Q: The target is a eukaryotic dienelactone hydrolase domain-containing protein: MQKVTFGDAQIPGYECGDKSSPAVIVIQEWWGVTENIQRQALKLSEDGGFRCIVPDLYKGKLGVDVEEAHHLMTSLDWPNAKDELVECAKYLRASGSPKVGVVGFCMGGALALIAAQHADDVTCAAPFYGTPDPAICQTDKITKPVQAHFGELDNLAGFSDPDAAKKLLANLRAAGSDCELHMYPNVGHAFMNDLPAPYPDWDAREKTQGFPRFDSAQVNAAWSRLLEFFRKHLA

The starting nanobody, numbered sequentially along its chain, is: QVQLQESGGGLVQAGGSLRLSCAASGNTSSIFLIGWYRQAPGKEREFVAAIYSNGFIVYADSVKGRFTISRDNAKNTVYLQMNSLKPEDTAVYYCASRWGIYWGQGTQVTVSS

Predicted complex (target, then binder):
Amino acid sequence: MQKVTFGDAQIPGYECGDKSSPAVIVIQEWWGVTENIQRQALKLSEDGGFRCIVPDLYKGKLGVDVEEAHHLMTSLDWPNAKDELVECAKYLRASGSPKVGVVGFCMGGALALIAAQHADDVTCAAPFYGTPDPAICQTDKITKPVQAHFGELDNLAGFSDPDAAKKLLANLRAAGSDCELHMYPNVGHAFMNDLPAPYPDWDAREKTQGFPRFDSAQVNAAWSRLLEFFRKHLA
Amino acid sequence: QVQLQESGGGLVQAGGSLRLSCAASGNTSSIFLIGWYRQAPGKEREFVAAIYSNGFIVYADSVKGRFTISRDNAKNTVYLQMNSLKPEDTAVYYCASRWGIYWGQGTQVTVSS
Repeated sequence: MQKVTFGDAQIPGYECGDKSSPAVIVIQEWWGVTENIQRQALKLSEDGGFRCIVPDLYKGKLGVDVEEAHHLMTSLDWPNAKDELVECAKYLRASGSPKVGVVGFCMGGALALIAAQHADDVTCAAPFYGTPDPAICQTDKITKPVQAHFGELDNLAGFSDPDAAKKLLANLRAAGSDCELHMYPNVGHAFMNDLPAPYPDWDAREKTQGFPRFDSAQVNAAWSRLLEFFRKHLA
Repeated sequence: QVQLQESGGGLVQAGGSLRLSCAASGNTSSIFLIGWYRQAPGKEREFVAAIYSNGFIVYADSVKGRFTISRDNAKNTVYLQMNSLKPEDTAVYYCASRWGIYWGQGTQVTVSS
């Protein structure tokens, strides 16, 4: 991916794909802009024909272990992150993309919904296993299309568990959103990560964070639905 | 719409123990993360420990092995058991919820030598 800056504040990010194509903002997890999120953006661009951008919300910092990732996530200025996503969508529209979607994972899933509410230049959103705090995002006011993806074994109650997912769907329906909820059996939080990094192996990841291990069938199903969703709404 | 209330601070001799409590009230169904932070006079606030709704726990290096965080979901309360206290642990201790959006008023811990 190519390193770029956007907006008056020269916000850093990584971009790929044809600048005249429909664009997708790909939002990081609590780890930062890792090679994993960049690979996911490249896959979306290659398989879907989209222009993709990963805004760097941590400004080049990475969480190399859970303590640092926790510190980075809890130090995030969420109102400023919202403003940066608004600026990102404006940049994409002003530089050639006719429509802009957003996808995000964990922390980025919550931010995808925030962008769907607050960024006028965002057409649709696909949150993965994350919901925002009501203080910054009213999900019952999101009228844009949303395709939400959650693992049935996600045990982060209040953020990404099945009850949080059902509440999200109810709020989106109440707002009149063209919305979908996909619940994935036998997987939990961060199920879209197809490598155990930053952990040395899947056993270490499960031991440290308690997440069920990778299930390629569920991940492939989610990718197919995501591509179909963006092809439909960004056409 | 969430209120956090710390308790259990006080004066203690070095080597002693204290147990802090953080009681959550209001719309507690949205709370997946509660953390403890501390601030000594003239210093920046620093992270101490956090517990997630699935039981995942994070500690700062400076307190590992001495402090234990735990959660009682029935009471919507998080505890910080502080053992082997040192004068350097003297600070106002705060609990915070959800990305640092909700903060308590703080409780003073003073460790005398």

A: Every structure and binding outcome here comes from computation, and none from measurement.

Q: The first candidate is Phe32→Leu in the binder's CDR1, where the ring rests against the target's Phe159. What happens?

A: It is predicted to bind more weakly. Leucine touches the target's Phe159 and Leu156, while the binder's Tyr52 loses contact with Leu156. A branched side chain may be a poorer partner for Phe159 than a flat ring.

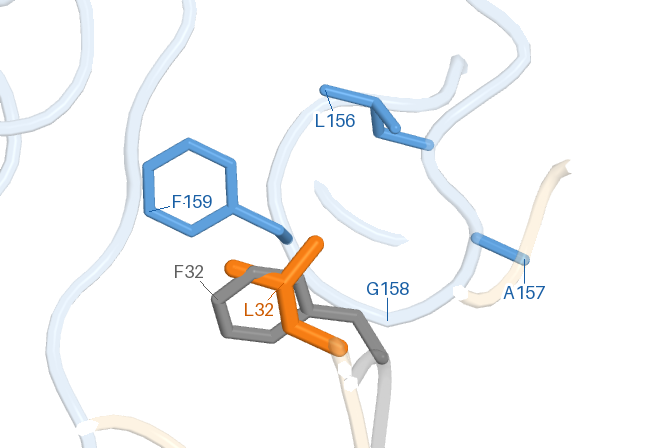
Phe32→Leu near the target's Leu156 and Phe159, with the old side chain gray, the new one orange and target residues blue. Here and below, any dashes link polar atoms that lie close in one sampled model; the text counts only contacts that most of the models share.

Q: What about Phe32→Tyr, at that same contact with the target's Phe159?

A: Predicted affinity decreases. Tyrosine keeps Phe159 and adds the target's Gly158, but its hydroxyl finds no hydrogen bond to the target. Covering a polar group without a partner may be the cost.

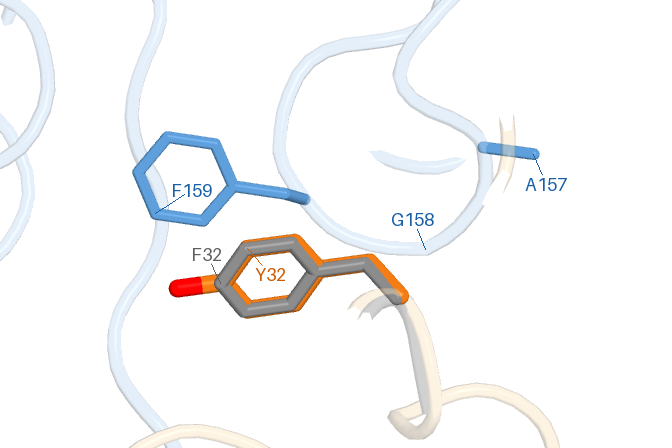
Phe32→Tyr with the target's Ala157, Gly158 and Phe159.

Q: Next come Asn54→Asp and Tyr59→Ser in CDR2. The asparagine hydrogen-bonds to the target's Asn155 and lies against it and Leu156, while the tyrosine only grazes the target's Glu67.

A: The candidate is about level with the running best, still the starting design. Aspartate retains the packing without the hydrogen bond, and serine remains peripheral. That bond seems dispensable, though the two replacements could offset each other.

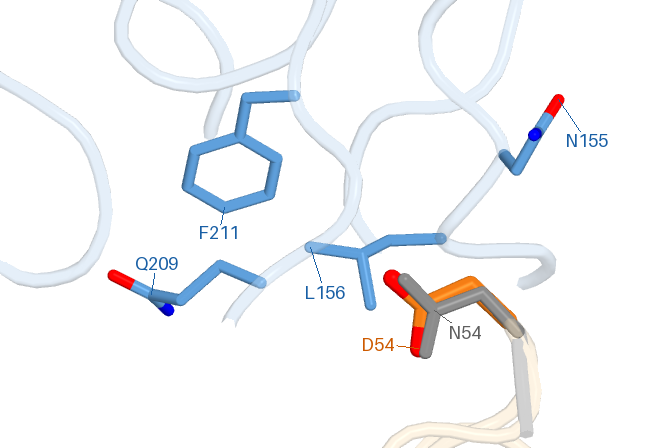
Asn54→Asp with the target's Asn155, Leu156, Gln209 and Phe211.

Q: How do Ser53→Tyr in CDR2 and Tyr102→Lys in CDR3 fare? The serine sits against the target's Ala157 and hydrogen-bonds to its backbone. The tyrosine both touches and hydrogen-bonds to the target's Asp133.

A: Predicted affinity decreases sharply. The complex cannot be modelled with confidence, so there are no new contacts to read. A ring may not fit where serine approaches the target's backbone, but this pair cannot separate the two replacements.

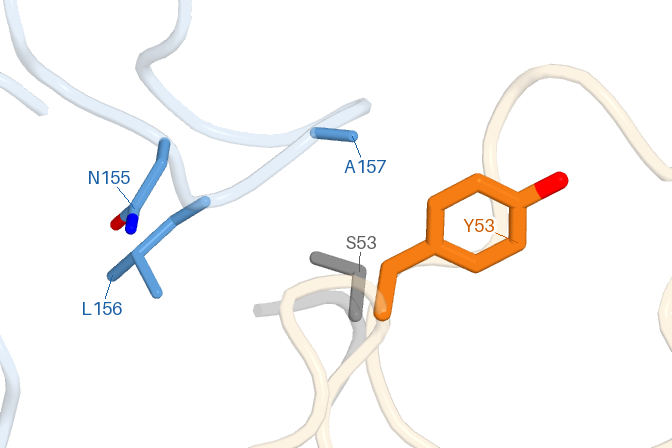
Ser53→Tyr with the target's Asn155, Leu156 and Ala157.

Q: And Phe32→Trp, replacing the ring that meets the target's Phe159?

A: Predicted affinity is essentially unchanged, so the running best stays. Tryptophan spans the target's Met73, Gly158 and Phe159. The binder's Tyr52 gains the target's Trp30, while its Arg98 loses a hydrogen bond to the backbone of the target's Thr131. Taken together, the variants suggest that position 32 prefers a largely nonpolar aromatic, with no reward for extra size.

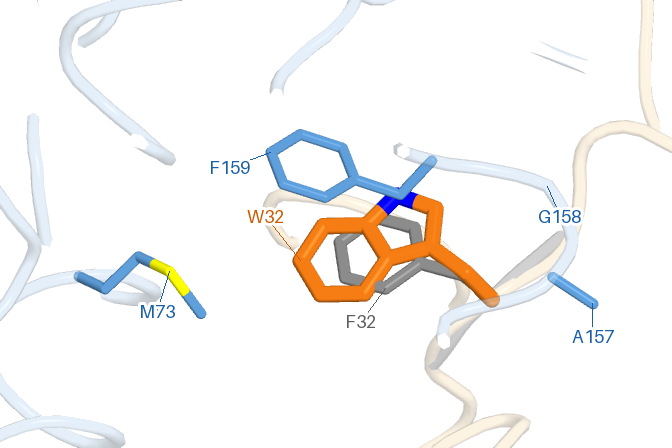
Phe32→Trp with the target's Met73, Gly158 and Phe159.

Q: Suppose Ser53→Phe is paired with Tyr102→Leu, replacing the hydroxyls that bond to the target's Ala157 backbone and Asp133.

A: This candidate is far inferior by the score. Again, no reliable binding arrangement emerges. Both pairs put a ring at position 53, which hints at crowding, although both also remove Tyr102.

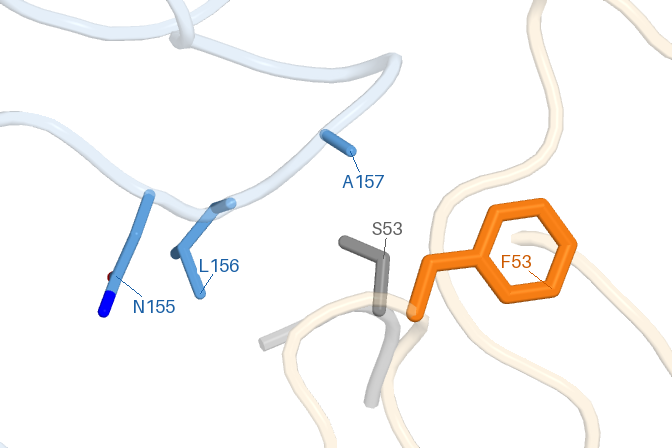
Ser53→Phe with the target's Asn155, Leu156 and Ala157.

Q: What does Tyr102→Asn do alone, given the tyrosine's packing and hydrogen bond with the target's Asp133?

A: It is predicted to bind about as tightly, and is not kept. Asparagine hardly reaches Asp133. Elsewhere, the binder's Val58 meets the target's His70, and its Lys64 forms a salt bridge with the target's Glu67. Since Tyr102 can be spared here, position 53 becomes the likelier cause of those two large losses.

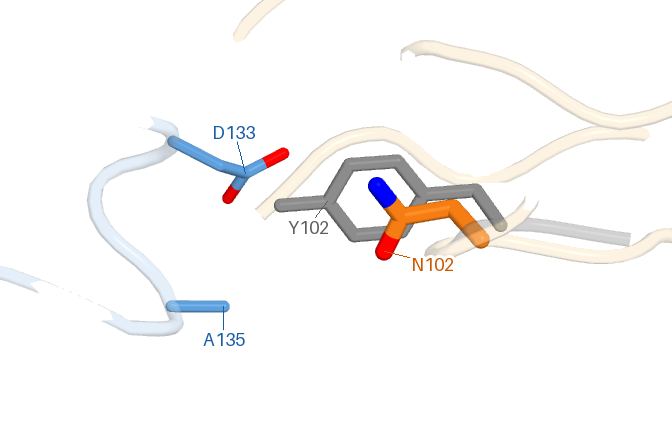
Tyr102→Asn with the target's Asp133 and Ala135.

Q: In CDR2, Phe56 lies against the target's Val66, Thr208 and Gln209. How does Phe56→Leu compare?

A: It is superior by the score and becomes the running best. Leucine keeps only Val66, and the salt bridge from the binder's Lys64 to the target's Glu67 appears. That bridge brought no net gain with Tyr102→Asn, so it may not be the explanation. Perhaps a smaller hydrophobic group suits Val66 without pressing on the polar Thr208 and Gln209.

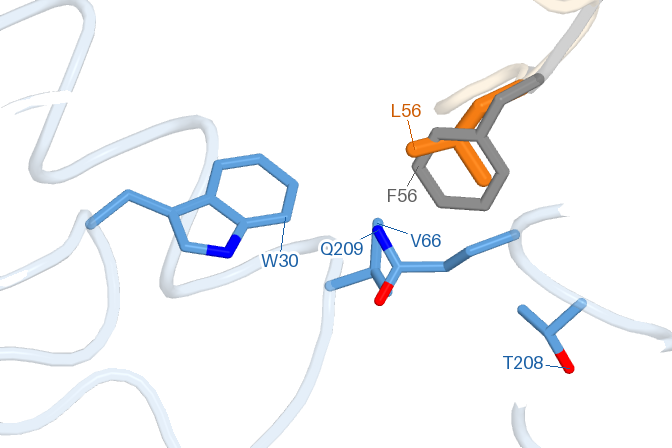
Phe56→Leu with the target's Trp30, Val66, Thr208 and Gln209.

Q: Building on that, consider Trp99→Phe and Gly100→Asn in CDR3. The tryptophan now contacts the target's Met73 and Trp78, and the glycine has no stable contact.

A: Predicted affinity increases, making this the new running best. Phenylalanine holds both contacts and adds the target's Phe159, while asparagine brushes the target's Thr74. The smaller ring may nestle better in this hydrophobic cluster, and replacing glycine may steady the loop. Neither replacement can be credited alone.

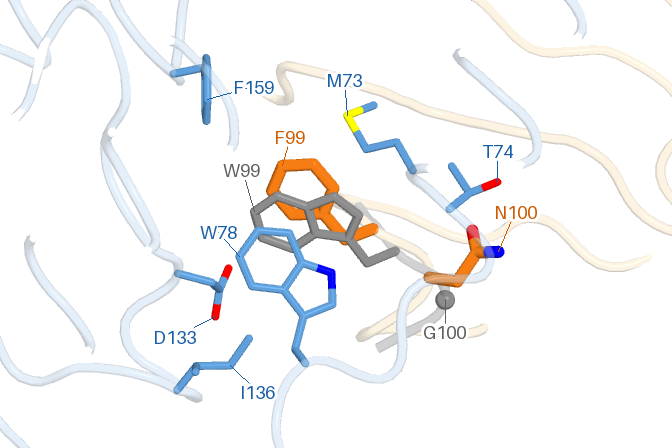
Trp99→Phe and Gly100→Asn with the target's Met73, Thr74, Trp78 and Phe159.

Q: Leu33 in CDR1 leans on the target's His70. What follows from Leu33→Ile?

A: There is no appreciable change by the score, and leucine stays. Isoleucine only skims the target's His70 and Met73, which suggests that close packing from this position is not critical.

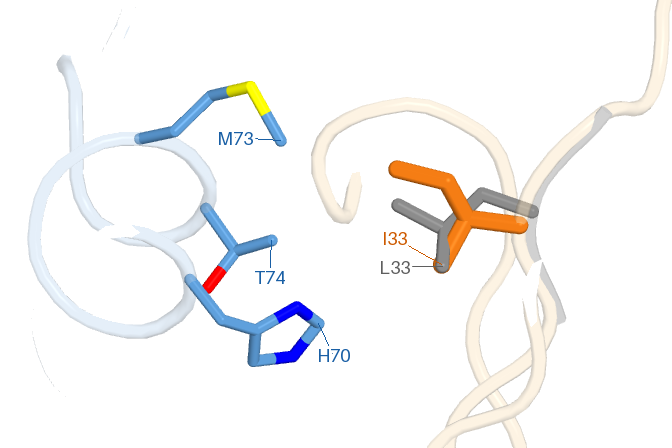
Leu33→Ile with the target's His70, Met73 and Thr74.

Q: Take Ile31→Val in CDR1 with Ser53→Leu. The isoleucine is just within reach of the target's Ala157, whose backbone hydrogen-bonds to the serine.

A: The candidate is predicted to bind much more weakly. Valine has no lasting contact, and leucine touches Ala157 but cannot supply the side-chain hydrogen bond. The binder's Phe32 also loses the target's Gly158, and its Tyr52 loses the target's Leu156. Bulk at position 53 probably displaces this target loop from its neighbors on the binder, though Ser53 is never replaced alone.

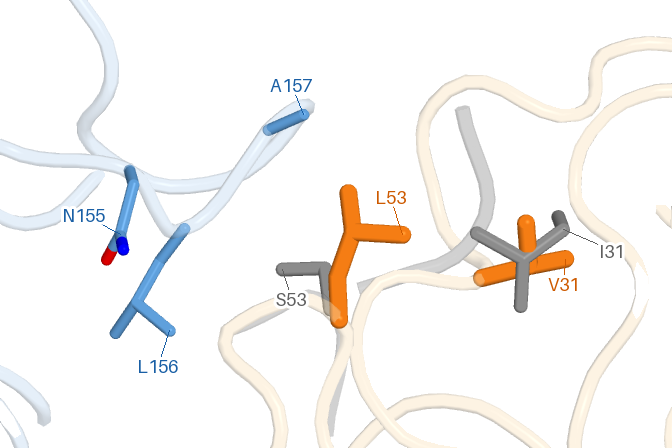
Ser53→Leu and Ile31→Val with the target's Asn155, Leu156 and Ala157.

Q: Tyr52 in CDR2 contacts the target's Trp30, His70, Met73 and Leu156, and hydrogen-bonds to His70. What is the result of Tyr52→Leu?

A: Predicted affinity decreases steeply. Leucine retains only Leu156. The binder's Phe32 and Leu56 lose the target's Gly158 and Val66, respectively. New contacts do not compensate: the binder's Tyr37 hydrogen-bonds to the target's Thr74, and its Ala50 meets His70. Tyrosine's reach and hydroxyl appear to tie the target's helix and loops into one binding surface.

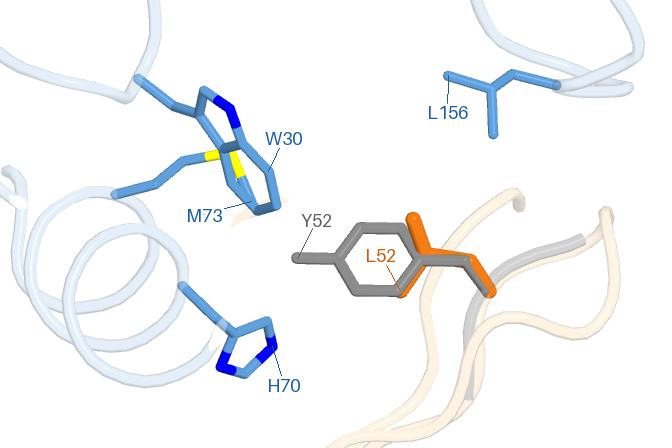
Tyr52→Leu with the target's Trp30, His70, Met73 and Leu156.

Q: What about Ala50→Leu with Tyr59→Asn? These CDR2 residues make only glancing contact with the target's His70 and Glu67, respectively.

A: The pair is greatly inferior by the score. Leucine presses against His70, but the binder's Leu33 and Phe47 both lose that histidine, and its Tyr52 loses the target's Trp30. Asparagine stays marginal, and the binder's Val58 picks up the target's Val66. Crowding at position 50 is the likelier cause, since an earlier pair tolerated losing Tyr59.

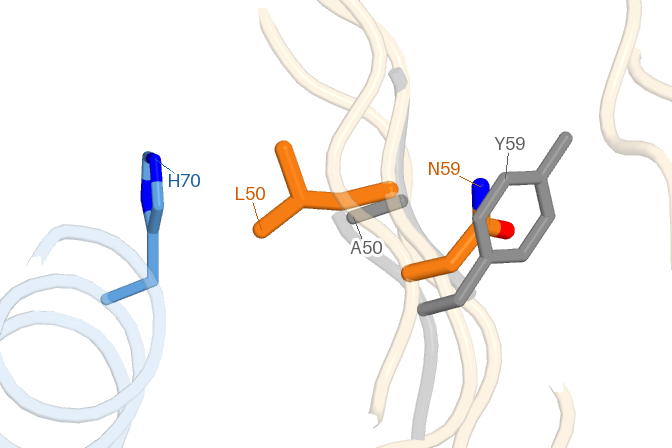
Ala50→Leu and Tyr59→Asn with the target's His70.

Q: Another candidate combines Ile34→Thr in CDR1 with Arg98→Asn in CDR3. The isoleucine has no steady partner on the target. The arginine packs and forms a salt bridge with the target's Asp133, and hydrogen-bonds to the backbone of the target's Thr131, Pro132 and Gly158.

A: It is predicted to bind more tightly and takes over as the running best. Asparagine makes just a hydrogen bond to Asp133, and threonine still has no regular target contact. The contacts do not explain the gain. Burying a long, charged arginine may be costly, or threonine may act indirectly on the binder's shape.

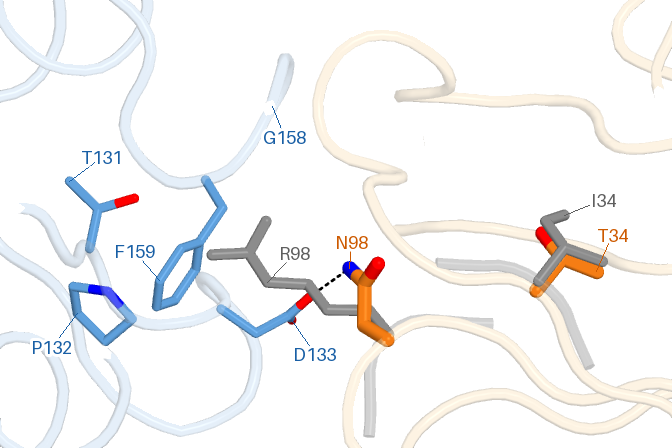
Arg98→Asn and Ile34→Thr with the target's Thr131, Pro132, Asp133, Gly158 and Phe159.

Q: Asn27 in CDR1 lightly touches the target's Pro134. Does Asn27→Pro matter?

A: Predicted affinity holds about steady, and asparagine stays. Proline makes no consistent contact, so this edge of the interface seems to contribute little.

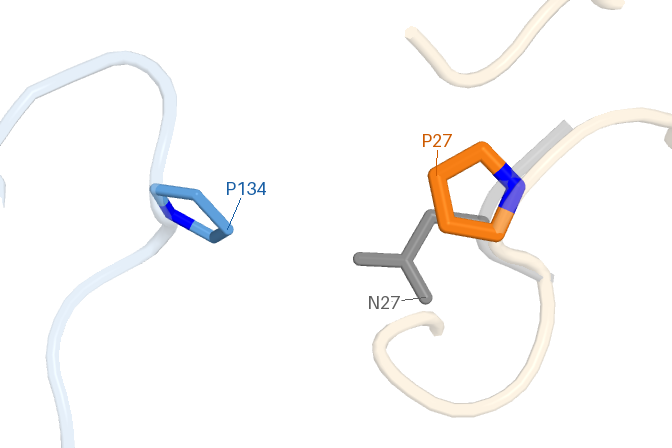
Asn27→Pro with the target's Pro134.

Q: And Ile31→Pro with Tyr52→Trp? The isoleucine grazes the target's Ala157. The tyrosine spans the target's Trp30, His70, Met73 and Leu156, with its hydrogen bond to His70.

A: This candidate is predicted to bind more weakly. Tryptophan keeps Trp30 and Met73 but loses Leu156 and both interactions with His70, while proline has no steady contact. As with leucine, the loss at His70 may matter, though proline could also distort CDR1.

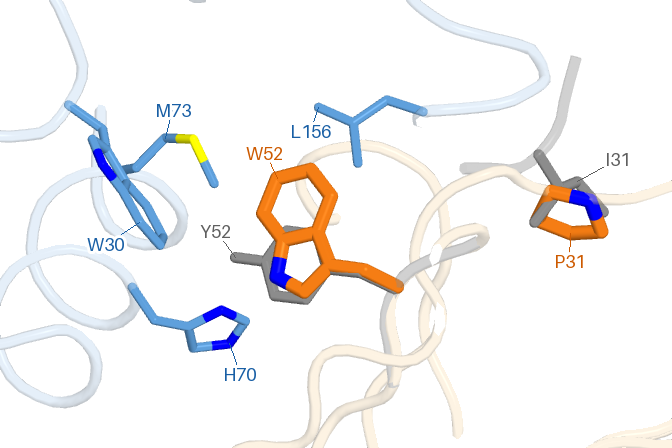
Tyr52→Trp and Ile31→Pro with the target's Trp30, His70, Met73 and Leu156.

Q: Which design is best overall?

A: It carries Ile34→Thr, Phe56→Leu, Arg98→Asn, Trp99→Phe and Gly100→Asn. It is predicted to bind far more tightly than the start, with a confidently modelled interface.

Its sequence is: QVQLQESGGGLVQAGGSLRLSCAASGNTSSIFLTGWYRQAPGKEREFVAAIYSNGLIVYADSVKGRFTISRDNAKNTVYLQMNSLKPEDTAVYYCASNFNIYWGQGTQVTVSS

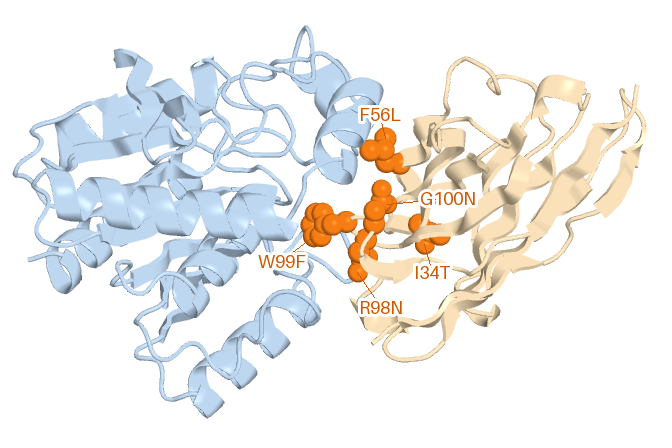
The whole final complex, with the target pale blue, the binder pale orange and side chains that differ from the start as orange spheres.

Q: What does this target want from a binder?

A: Around CDR2, the predictions favor tyrosine at binder position 52, bridging the target's Trp30, His70, Met73 and Leu156. They favor a small hydrogen-bonding serine at 53 against the target's Ala157 backbone, and leucine at 56 against its Val66.

The target's Phe159 suits phenylalanine or tryptophan at binder position 32. Phenylalanine at 99 also meets it, along with the target's Met73 and Trp78. Short polar asparagines at 98 and 100 hydrogen-bond to the target's Asp133 and Thr74 backbone in the best design, though the replacements at 98, 99 and 100 all arrived in pairs.

Binder positions 27, 33 and 102 tolerate some change. The predictions argue against leucine or tyrosine at 32, against replacing Tyr52, and probably against bulk at 50 or 53. They favor side chains that fit without displacing their neighbors, even when that means fewer contacts.